Scientist: The target is aspartate racemase, an enzyme that interconverts L- and D-aspartate, or possibly one domain of it. The site combines helix surfaces with loops, and the binder is a nanobody.

Target sequence: MIEETAKETRKGIPQIRKVGLLASIGVYKTKIYHRHFKKFNIEVISPGEKDKEEVMKVIYAIKAGDLSEEIKRNILKIAQKLIDKGAEAIIAGCTEIPLILKEGDVSVPIIDPTQILAKVAVQKAKI

Starting nanobody: QVQLQESGGGLVQAGGSLRLSCAASGSSIKDKAMGWYRQAPGKEREFVAAINRFGLTNYADSVKGRFTISRDNAKNTVYLQMNSLKPEDTAVYYCAVFRRVPEGLLYWGQGTQVTVSS

Backbone model:
Amino acid sequence: MIEETAKETRKGIPQIRKVGLLASIGVYKTKIYHRHFKKFNIEVISPGEKDKEEVMKVIYAIKAGDLSEEIKRNILKIAQKLIDKGAEAIIAGCTEIPLILKEGDVSVPIIDPTQILAKVAVQKAKI
Amino acid sequence: QVQLQESGGGLVQAGGSLRLSCAASGSSIKDKAMGWYRQAPGKEREFVAAINRFGLTNYADSVKGRFTISRDNAKNTVYLQMNSLKPEDTAVYYCAVFRRVPEGLLYWGQGTQVTVSS
Repeated sequence: MIEETAKETRKGIPQIRKVGLLASIGVYKTKIYHRHFKKFNIEVISPGEKDKEEVMKVIYAIKAGDLSEEIKRNILKIAQKLIDKGAEAIIAGCTEIPLILKEGDVSVPIIDPTQILAKVAVQKAKI
Repeated sequence: QVQLQESGGGLVQAGGSLRLSCAASGSSIKDKAMGWYRQAPGKEREFVAAINRFGLTNYADSVKGRFTISRDNAKNTVYLQMNSLKPEDTAVYYCAVFRRVPEGLLYWGQGTQVTVSS
């Protein structure tokens, strides 16, 4: 999944060098996105430690059914900080993020690893 | 399916201004993020500016304060106002629709040439 995500990102965005990651704290600790994207000359930038906690709060709020404008504003603020640091795309690094962060909500492309994996799996299953 | 047509390019002296237009057809851009990229001869295409569906903008450092991206959803059109042009701004300028899915994270227009003479 992650390596295919990095490959498709390299193909799809000219000269992309930096992407921002919105994910759970566990995902940040593993650095799995950072390692795989580095193979394609793409730096993955993470939120600051306090903002990682805010992303977790947004994830848990979404799991509890909270899709309010407040929760959306909170995640958009963090996404914008990543963009201000040079992120040229945002990775929706868990399945909750796409429920509230929609295409067009930010001024960079949104990369959805689960949609990439599903498409690759369908292509490989075709005879 | 969206079609993008850029216009407004041309030859201009350094310090001058141009306004690029990107007319979209085939589908609405009102809920899409849109952007401008440029490609100078012998170089890779590079980001210039983007605007989300709410009007929030993002600019490359090399153009901040000189270029302004805007949108008119009623006309299904995005603009790039380019002021204080420099010879380094010489490039083909491409309009793009930002997508989310791997079929193409960016969908490109045809491009319009901008040439800035010294």

How does the starting design sit?

Colleague: The structures and binding effects are all computed estimates, untested by experiment. Numbering runs sequentially along each chain, without an antibody scheme. The binder's CDR2 lies along the target loop from Gly104 to Ser107, where binder Arg53 forms a salt bridge with target Asp105. CDR3 reaches target Ile13, Ser107 through Ile111, and Lys119, while the framework meets target Pro14 and Gln15. Each variant is compared with the current lead, initially this design.

Scientist: Are the binder substitutions L56S and R99H neutral as far as binding goes?

Colleague: Yes, they are predicted to be neutral, so the lead stays. Binder Leu56 only grazes target Gln80 and Ser107, and binder Arg99 brushes target Glu103, Pro109 and Ile110. Serine keeps a faint contact with Ser107, and histidine with Glu103. These peripheral side chains probably have little to lose.

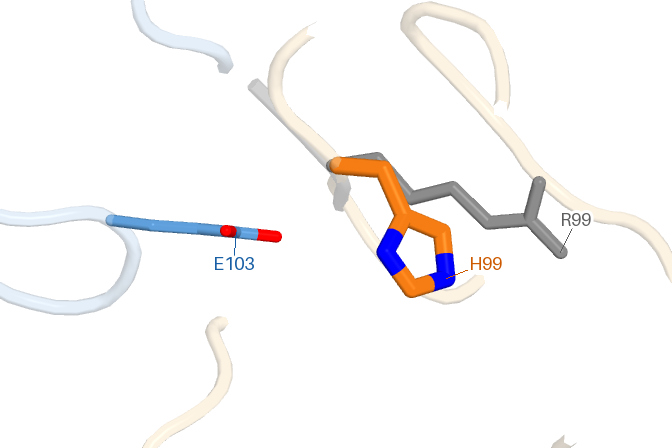
Binder substitution R99H near target Glu103, with the old side chain gray, the new one orange and target residues blue. Each close-up shows one of several predicted models, with close polar atoms joined by dashes; the text follows the consensus of the predictions, so the two can differ.

Scientist: What happens to binding with D31G, F98A and P102L?

Colleague: It likely drops sharply, and the variant is set aside. In the lead, binder Phe98 rests against target Ser107, Val108 and Pro109, binder Pro102 meets target Lys119, and binder Asp31 is marginal. The variant cannot be placed reliably, so its contacts are unknown. Losing the broad aromatic ring is a plausible cause, though it isn't isolated.

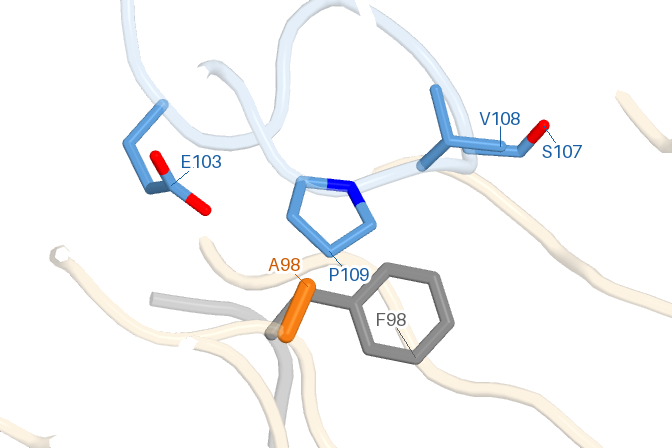
F98A beside target Glu103, Ser107, Val108 and Pro109.

Scientist: Is the variant with I51K, N52D and L105T an upgrade over the current lead?

Colleague: No, it's a large predicted downgrade, with no dependable binding geometry. Binder Asn52 normally hydrogen-bonds to the backbone of target Asp105, and aspartate would put a negative charge beside that acidic residue. Threonine offers less nonpolar surface than binder Leu105 does to target Ile13 and Ile111. Binder Ile51 hardly reaches the target, but lysine there could disturb the nanobody's fold.

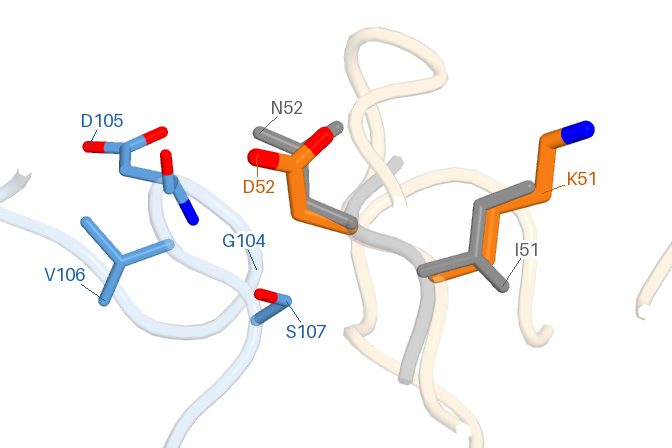
N52D and I51K beside target Gly104 through Ser107.

Scientist: How would you characterise the effect of L56I, R99K and P102V?

Colleague: Neutral: predicted binding is about the same, and the lead stands. Binder Ile56 skims the same residues as leucine, Lys99 finds no lasting partner, and Val102 meets target Gln115 where proline met Lys119. Binder Leu105 gains target Gly12, while binder Arg100 loses target Ile110. The gains and losses seem to cancel.

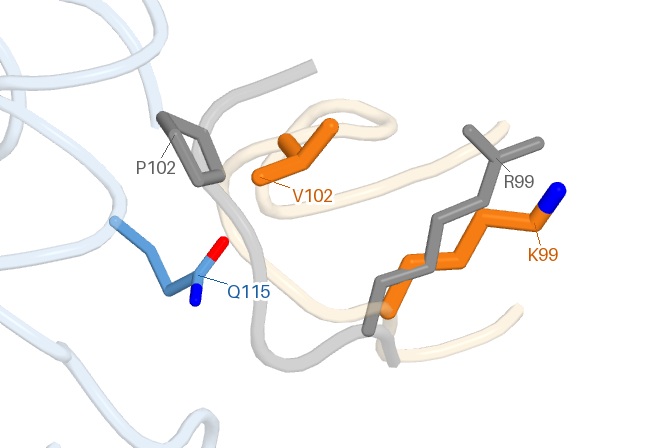
P102V and R99K with target Gln115, the old binder laid onto the new pose.

Scientist: Do D31I, F98M and L106M hurt binding?

Colleague: Yes, they are predicted to weaken it, so none is kept. Binder Met98 retains target Val108 and Pro109 but loses Ser107, and binder residue 106 shifts from target Ile13 to Pro109. Binder residue 31 stays marginal, and a new contact between binder Phe54 and target Asp105 doesn't compensate. Flexible methionine may cover this surface less well than a flat ring.

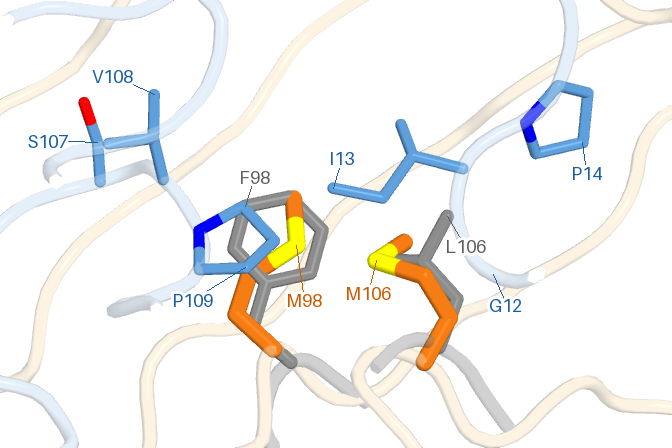
F98M and L106M with target Gly12 through Pro14 and Ser107 through Pro109.

Scientist: Is the combination of F54D, L56P and F98G a neutral change?

Colleague: No, it's predicted to be severely detrimental, and the variant's placement is uncertain. Glycine removes the binder's ring from target Ser107 through Pro109. Binder Phe54 and Leu56 make only slight contacts, but aspartate could repel nearby target Asp105, and proline could distort CDR2.

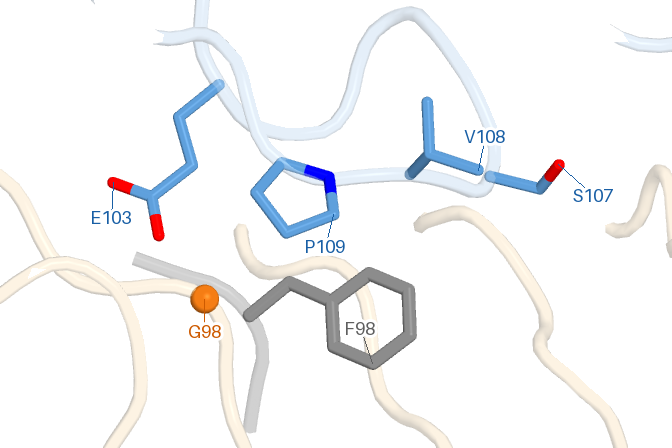
F98G beside target Glu103, Ser107, Val108 and Pro109.

Scientist: What happens to binding in the A50V, F54Y and L56F variant?

Colleague: It likely falls a long way, with no trustworthy pose to inspect. All three side chains grow. Binder Phe54 and Leu56 only brush the target, but binder Ala50 already sits against target Ser107, so branched valine may crowd it.

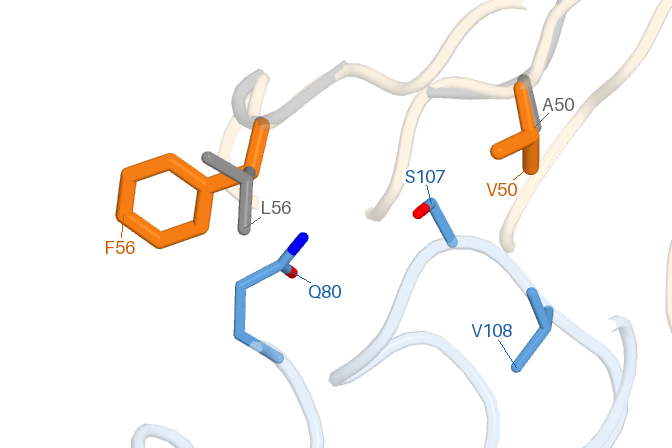
L56F and A50V near target Gln80, Ser107 and Val108, the variant laid onto the earlier design's pose.

Scientist: Do V101Y, P102T and L106S make an upgrade?

Colleague: No, they make a steep predicted downgrade, with no settled orientation on the target. In the lead, binder Val101 just reaches target Gln115, Pro102 meets target Lys119, and Leu106 lies against target Ile13. Tyrosine may be too bulky, while threonine and serine bring hydroxyls to places held by nonpolar side chains.

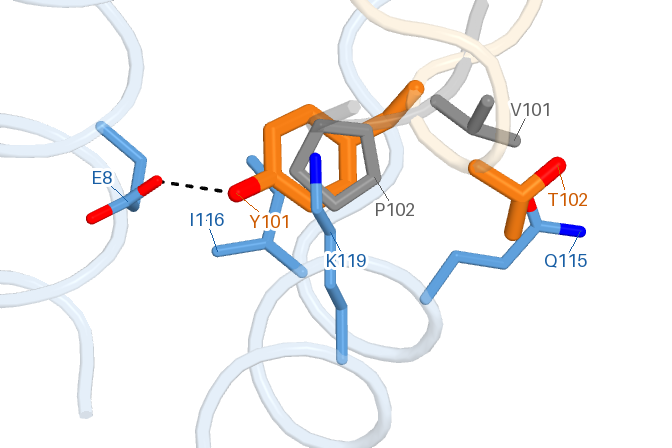
V101Y and P102T near target Glu8, Gln115, Ile116 and Lys119.

Scientist: Characterise the effect of F98N, E103F and L106I.

Colleague: Unfavourable: predicted binding suffers greatly, and the complex is poorly defined. Binder Glu103 has no steady partner to lose, and isoleucine reshapes the binder side chain that meets target Ile13. Small, polar asparagine seems a poor replacement for binder Phe98 against target Val108 and Pro109.

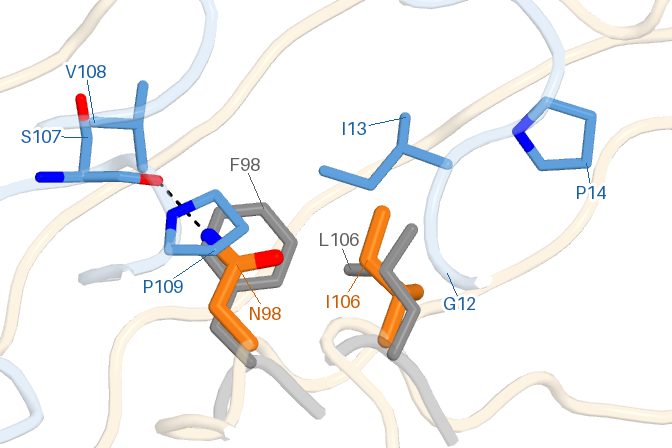
F98N and L106I with target Gly12 through Pro14 and Ser107 through Pro109.

Scientist: Do A50Q and T57N hurt binding?

Colleague: Yes, badly, according to the predictions, which give no credible docking. Binder Ala50 presses on target Ser107, which binder Thr57 only grazes. Both larger residues tried at position 50 accompany steep losses, suggesting tight space, though neither comes alone.

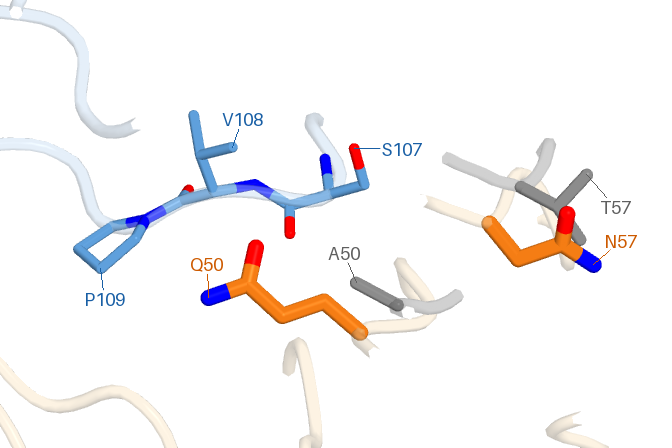
A50Q and T57N beside target Ser107, Val108 and Pro109.

Scientist: Are L56I, V101I and L105F neutral as far as binding goes?

Colleague: No, they're predicted to be beneficial, and this variant becomes the current lead. Binder Ile101 lies against target Gln115, Ile116 and Lys119, where valine scarcely reached Gln115. Binder Phe105 keeps leucine's partners, target Ile13 and Ile111, and adds Gly12 and Pro109. Binder Ile56 stays peripheral, and binder Glu44 gains a backbone hydrogen bond with target Gln15. Fuller nonpolar coverage by CDR3 probably explains the gain.

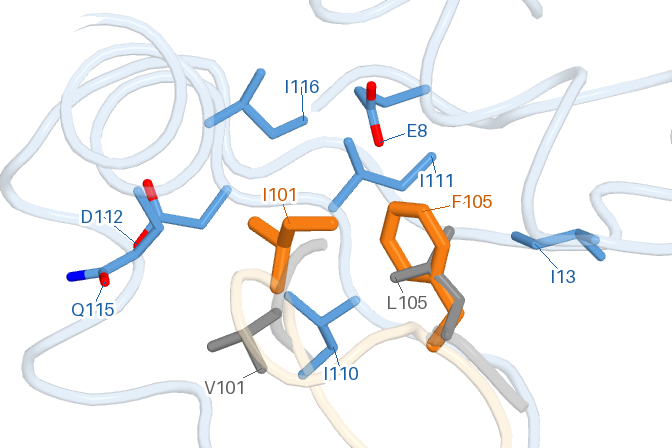
L105F and V101I with target Glu8, Ile13, Ile110 through Asp112, Gln115 and Ile116.

Scientist: What happens to binding when that lead takes N52G and L106A?

Colleague: It likely goes far down, so both are dropped. Binder Gly52 loses asparagine's hydrogen bond to target Asp105 and merely skims that loop, while Ala106 loses leucine's light touch on target Gly12 through Pro14. Binder Ile101 gains backbone hydrogen bonds with target Ile110 and Asp112, but binder Tyr37 and Arg45 leave target Pro14, and Glu44 loses its new bond. Trimming both side chains may let the nanobody shift off its framework contacts.

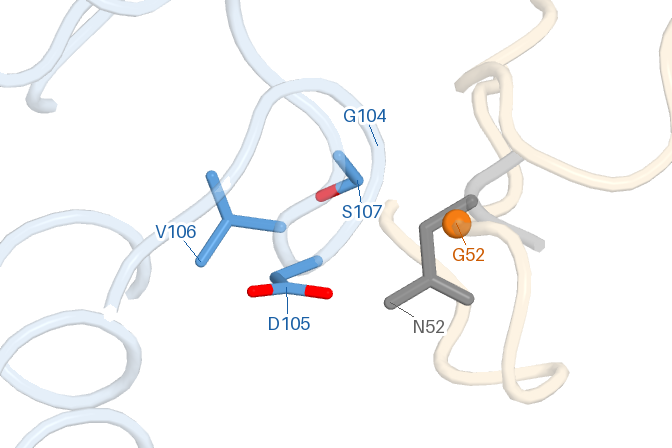
N52G beside target Gly104 through Ser107.

Scientist: Is the D31N, N58G and F105L variant an upgrade?

Colleague: No, it's a major predicted downgrade, and its position on the target is unresolved. Binder Asp31 and Asn58 make only glancing contacts in the lead, while Phe105 covers target Gly12, Ile13, Pro109 and Ile111. Yet the starting design docks with leucine there, so the lost ring alone hardly explains a fall this large.

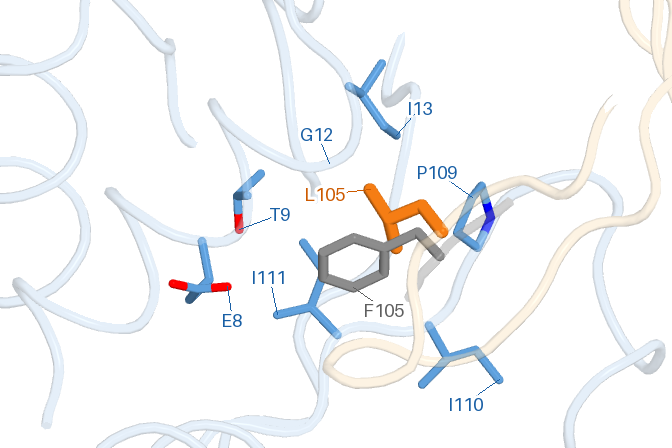
F105L among target Glu8, Thr9, Gly12, Ile13 and Pro109 through Ile111.

Scientist: How would you characterise M34V, N52A and I101N?

Colleague: Favourable: predicted binding improves, and all three enter the lead. Binder Ala52 gives up the hydrogen bond to target Asp105 but stays against Val106 and Ser107, so that bond looks dispensable. Binder Asn101 keeps target Ile116 and trades Gln115 and Lys119 for a hydrogen bond to the Asp112 backbone. Binder Pro102 picks up target Gln115, and Phe105 loses target Pro109. Neither methionine nor valine at binder position 34 has a steady target contact. The contacts don't reveal which substitution helps.

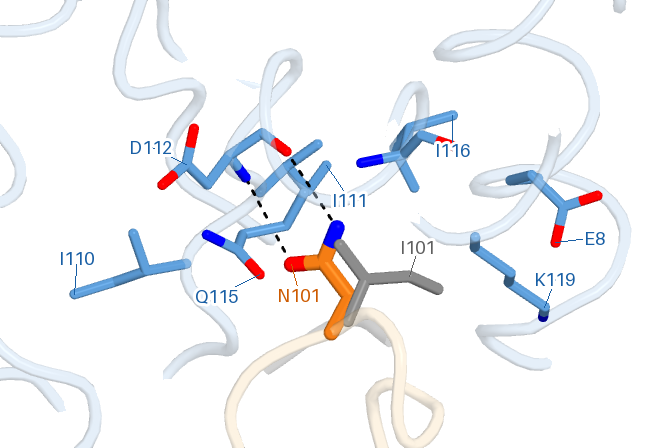
I101N with target Glu8, Ile110 through Asp112, Gln115, Ile116 and Lys119.

Scientist: Do N101I and P102I hurt binding?

Colleague: No, they're predicted to help, and both are kept. Binder Ile101 exchanges the bond to target Asp112 for contact with Thr5, Glu8 and Gln115, retaining Ile116. Binder Ile102 keeps target Lys119 and swaps Gln115 for Ala118. Binder Leu106 settles on target Pro14, although Glu44 loses its backbone bond and Arg100 leaves target Glu103. The paired isoleucines may fit these helices well, but position 101 changes in both directions in improved variants, so its neighbours probably matter.

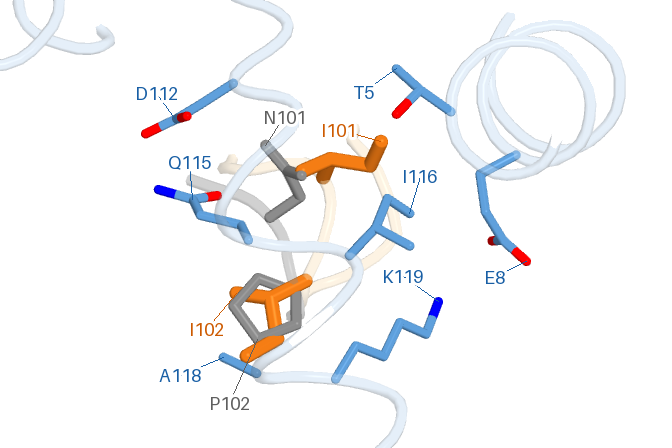
N101I and P102I with target Thr5, Glu8, Asp112, Gln115, Ile116, Ala118 and Lys119.

Scientist: Which design comes out best overall?

Colleague: That last variant, carrying M34V, N52A, L56I, V101I, P102I and L105F relative to the start. Its predicted binding is far better, and its interface is modelled with confidence.

Final nanobody: QVQLQESGGGLVQAGGSLRLSCAASGSSIKDKAVGWYRQAPGKEREFVAAIARFGITNYADSVKGRFTISRDNAKNTVYLQMNSLKPEDTAVYYCAVFRRIIEGFLYWGQGTQVTVSS

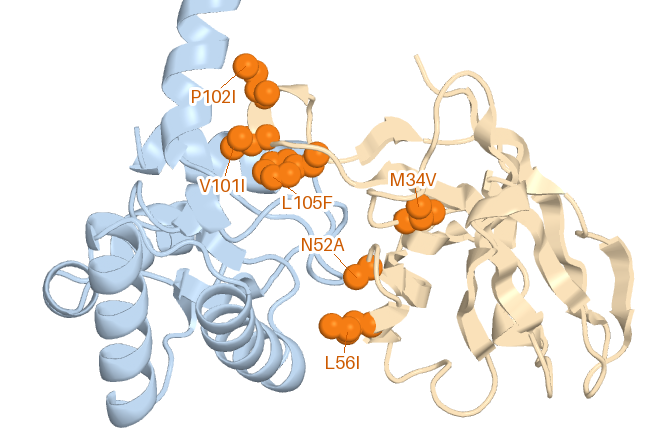
The whole final complex, target pale blue and binder pale orange, with side chains that differ from the start as orange spheres.

Scientist: So what does this target want from a binder?

Colleague: The predictions favor broad nonpolar coverage by CDR3: Phe98 over target Ser107 through Pro109, Phe105 against target Thr9, Gly12, Ile13, Pro109 and Ile111, and isoleucines at 101 and 102 against the target helices. In CDR2 they favor small alanines at 50 and 52, with Arg53 pairing with target Asp105. Binder Tyr37, Arg45, Leu106 and Trp108 gather around target Pro14, while binder positions 56 and 99 tolerate some variation.

Since substitutions come in groups, the warnings are inferences. The predictions disfavor replacing binder Phe98, enlarging Ala50, shrinking Leu106, stripping position 52 to glycine, and placing acidic side chains beside target Asp105.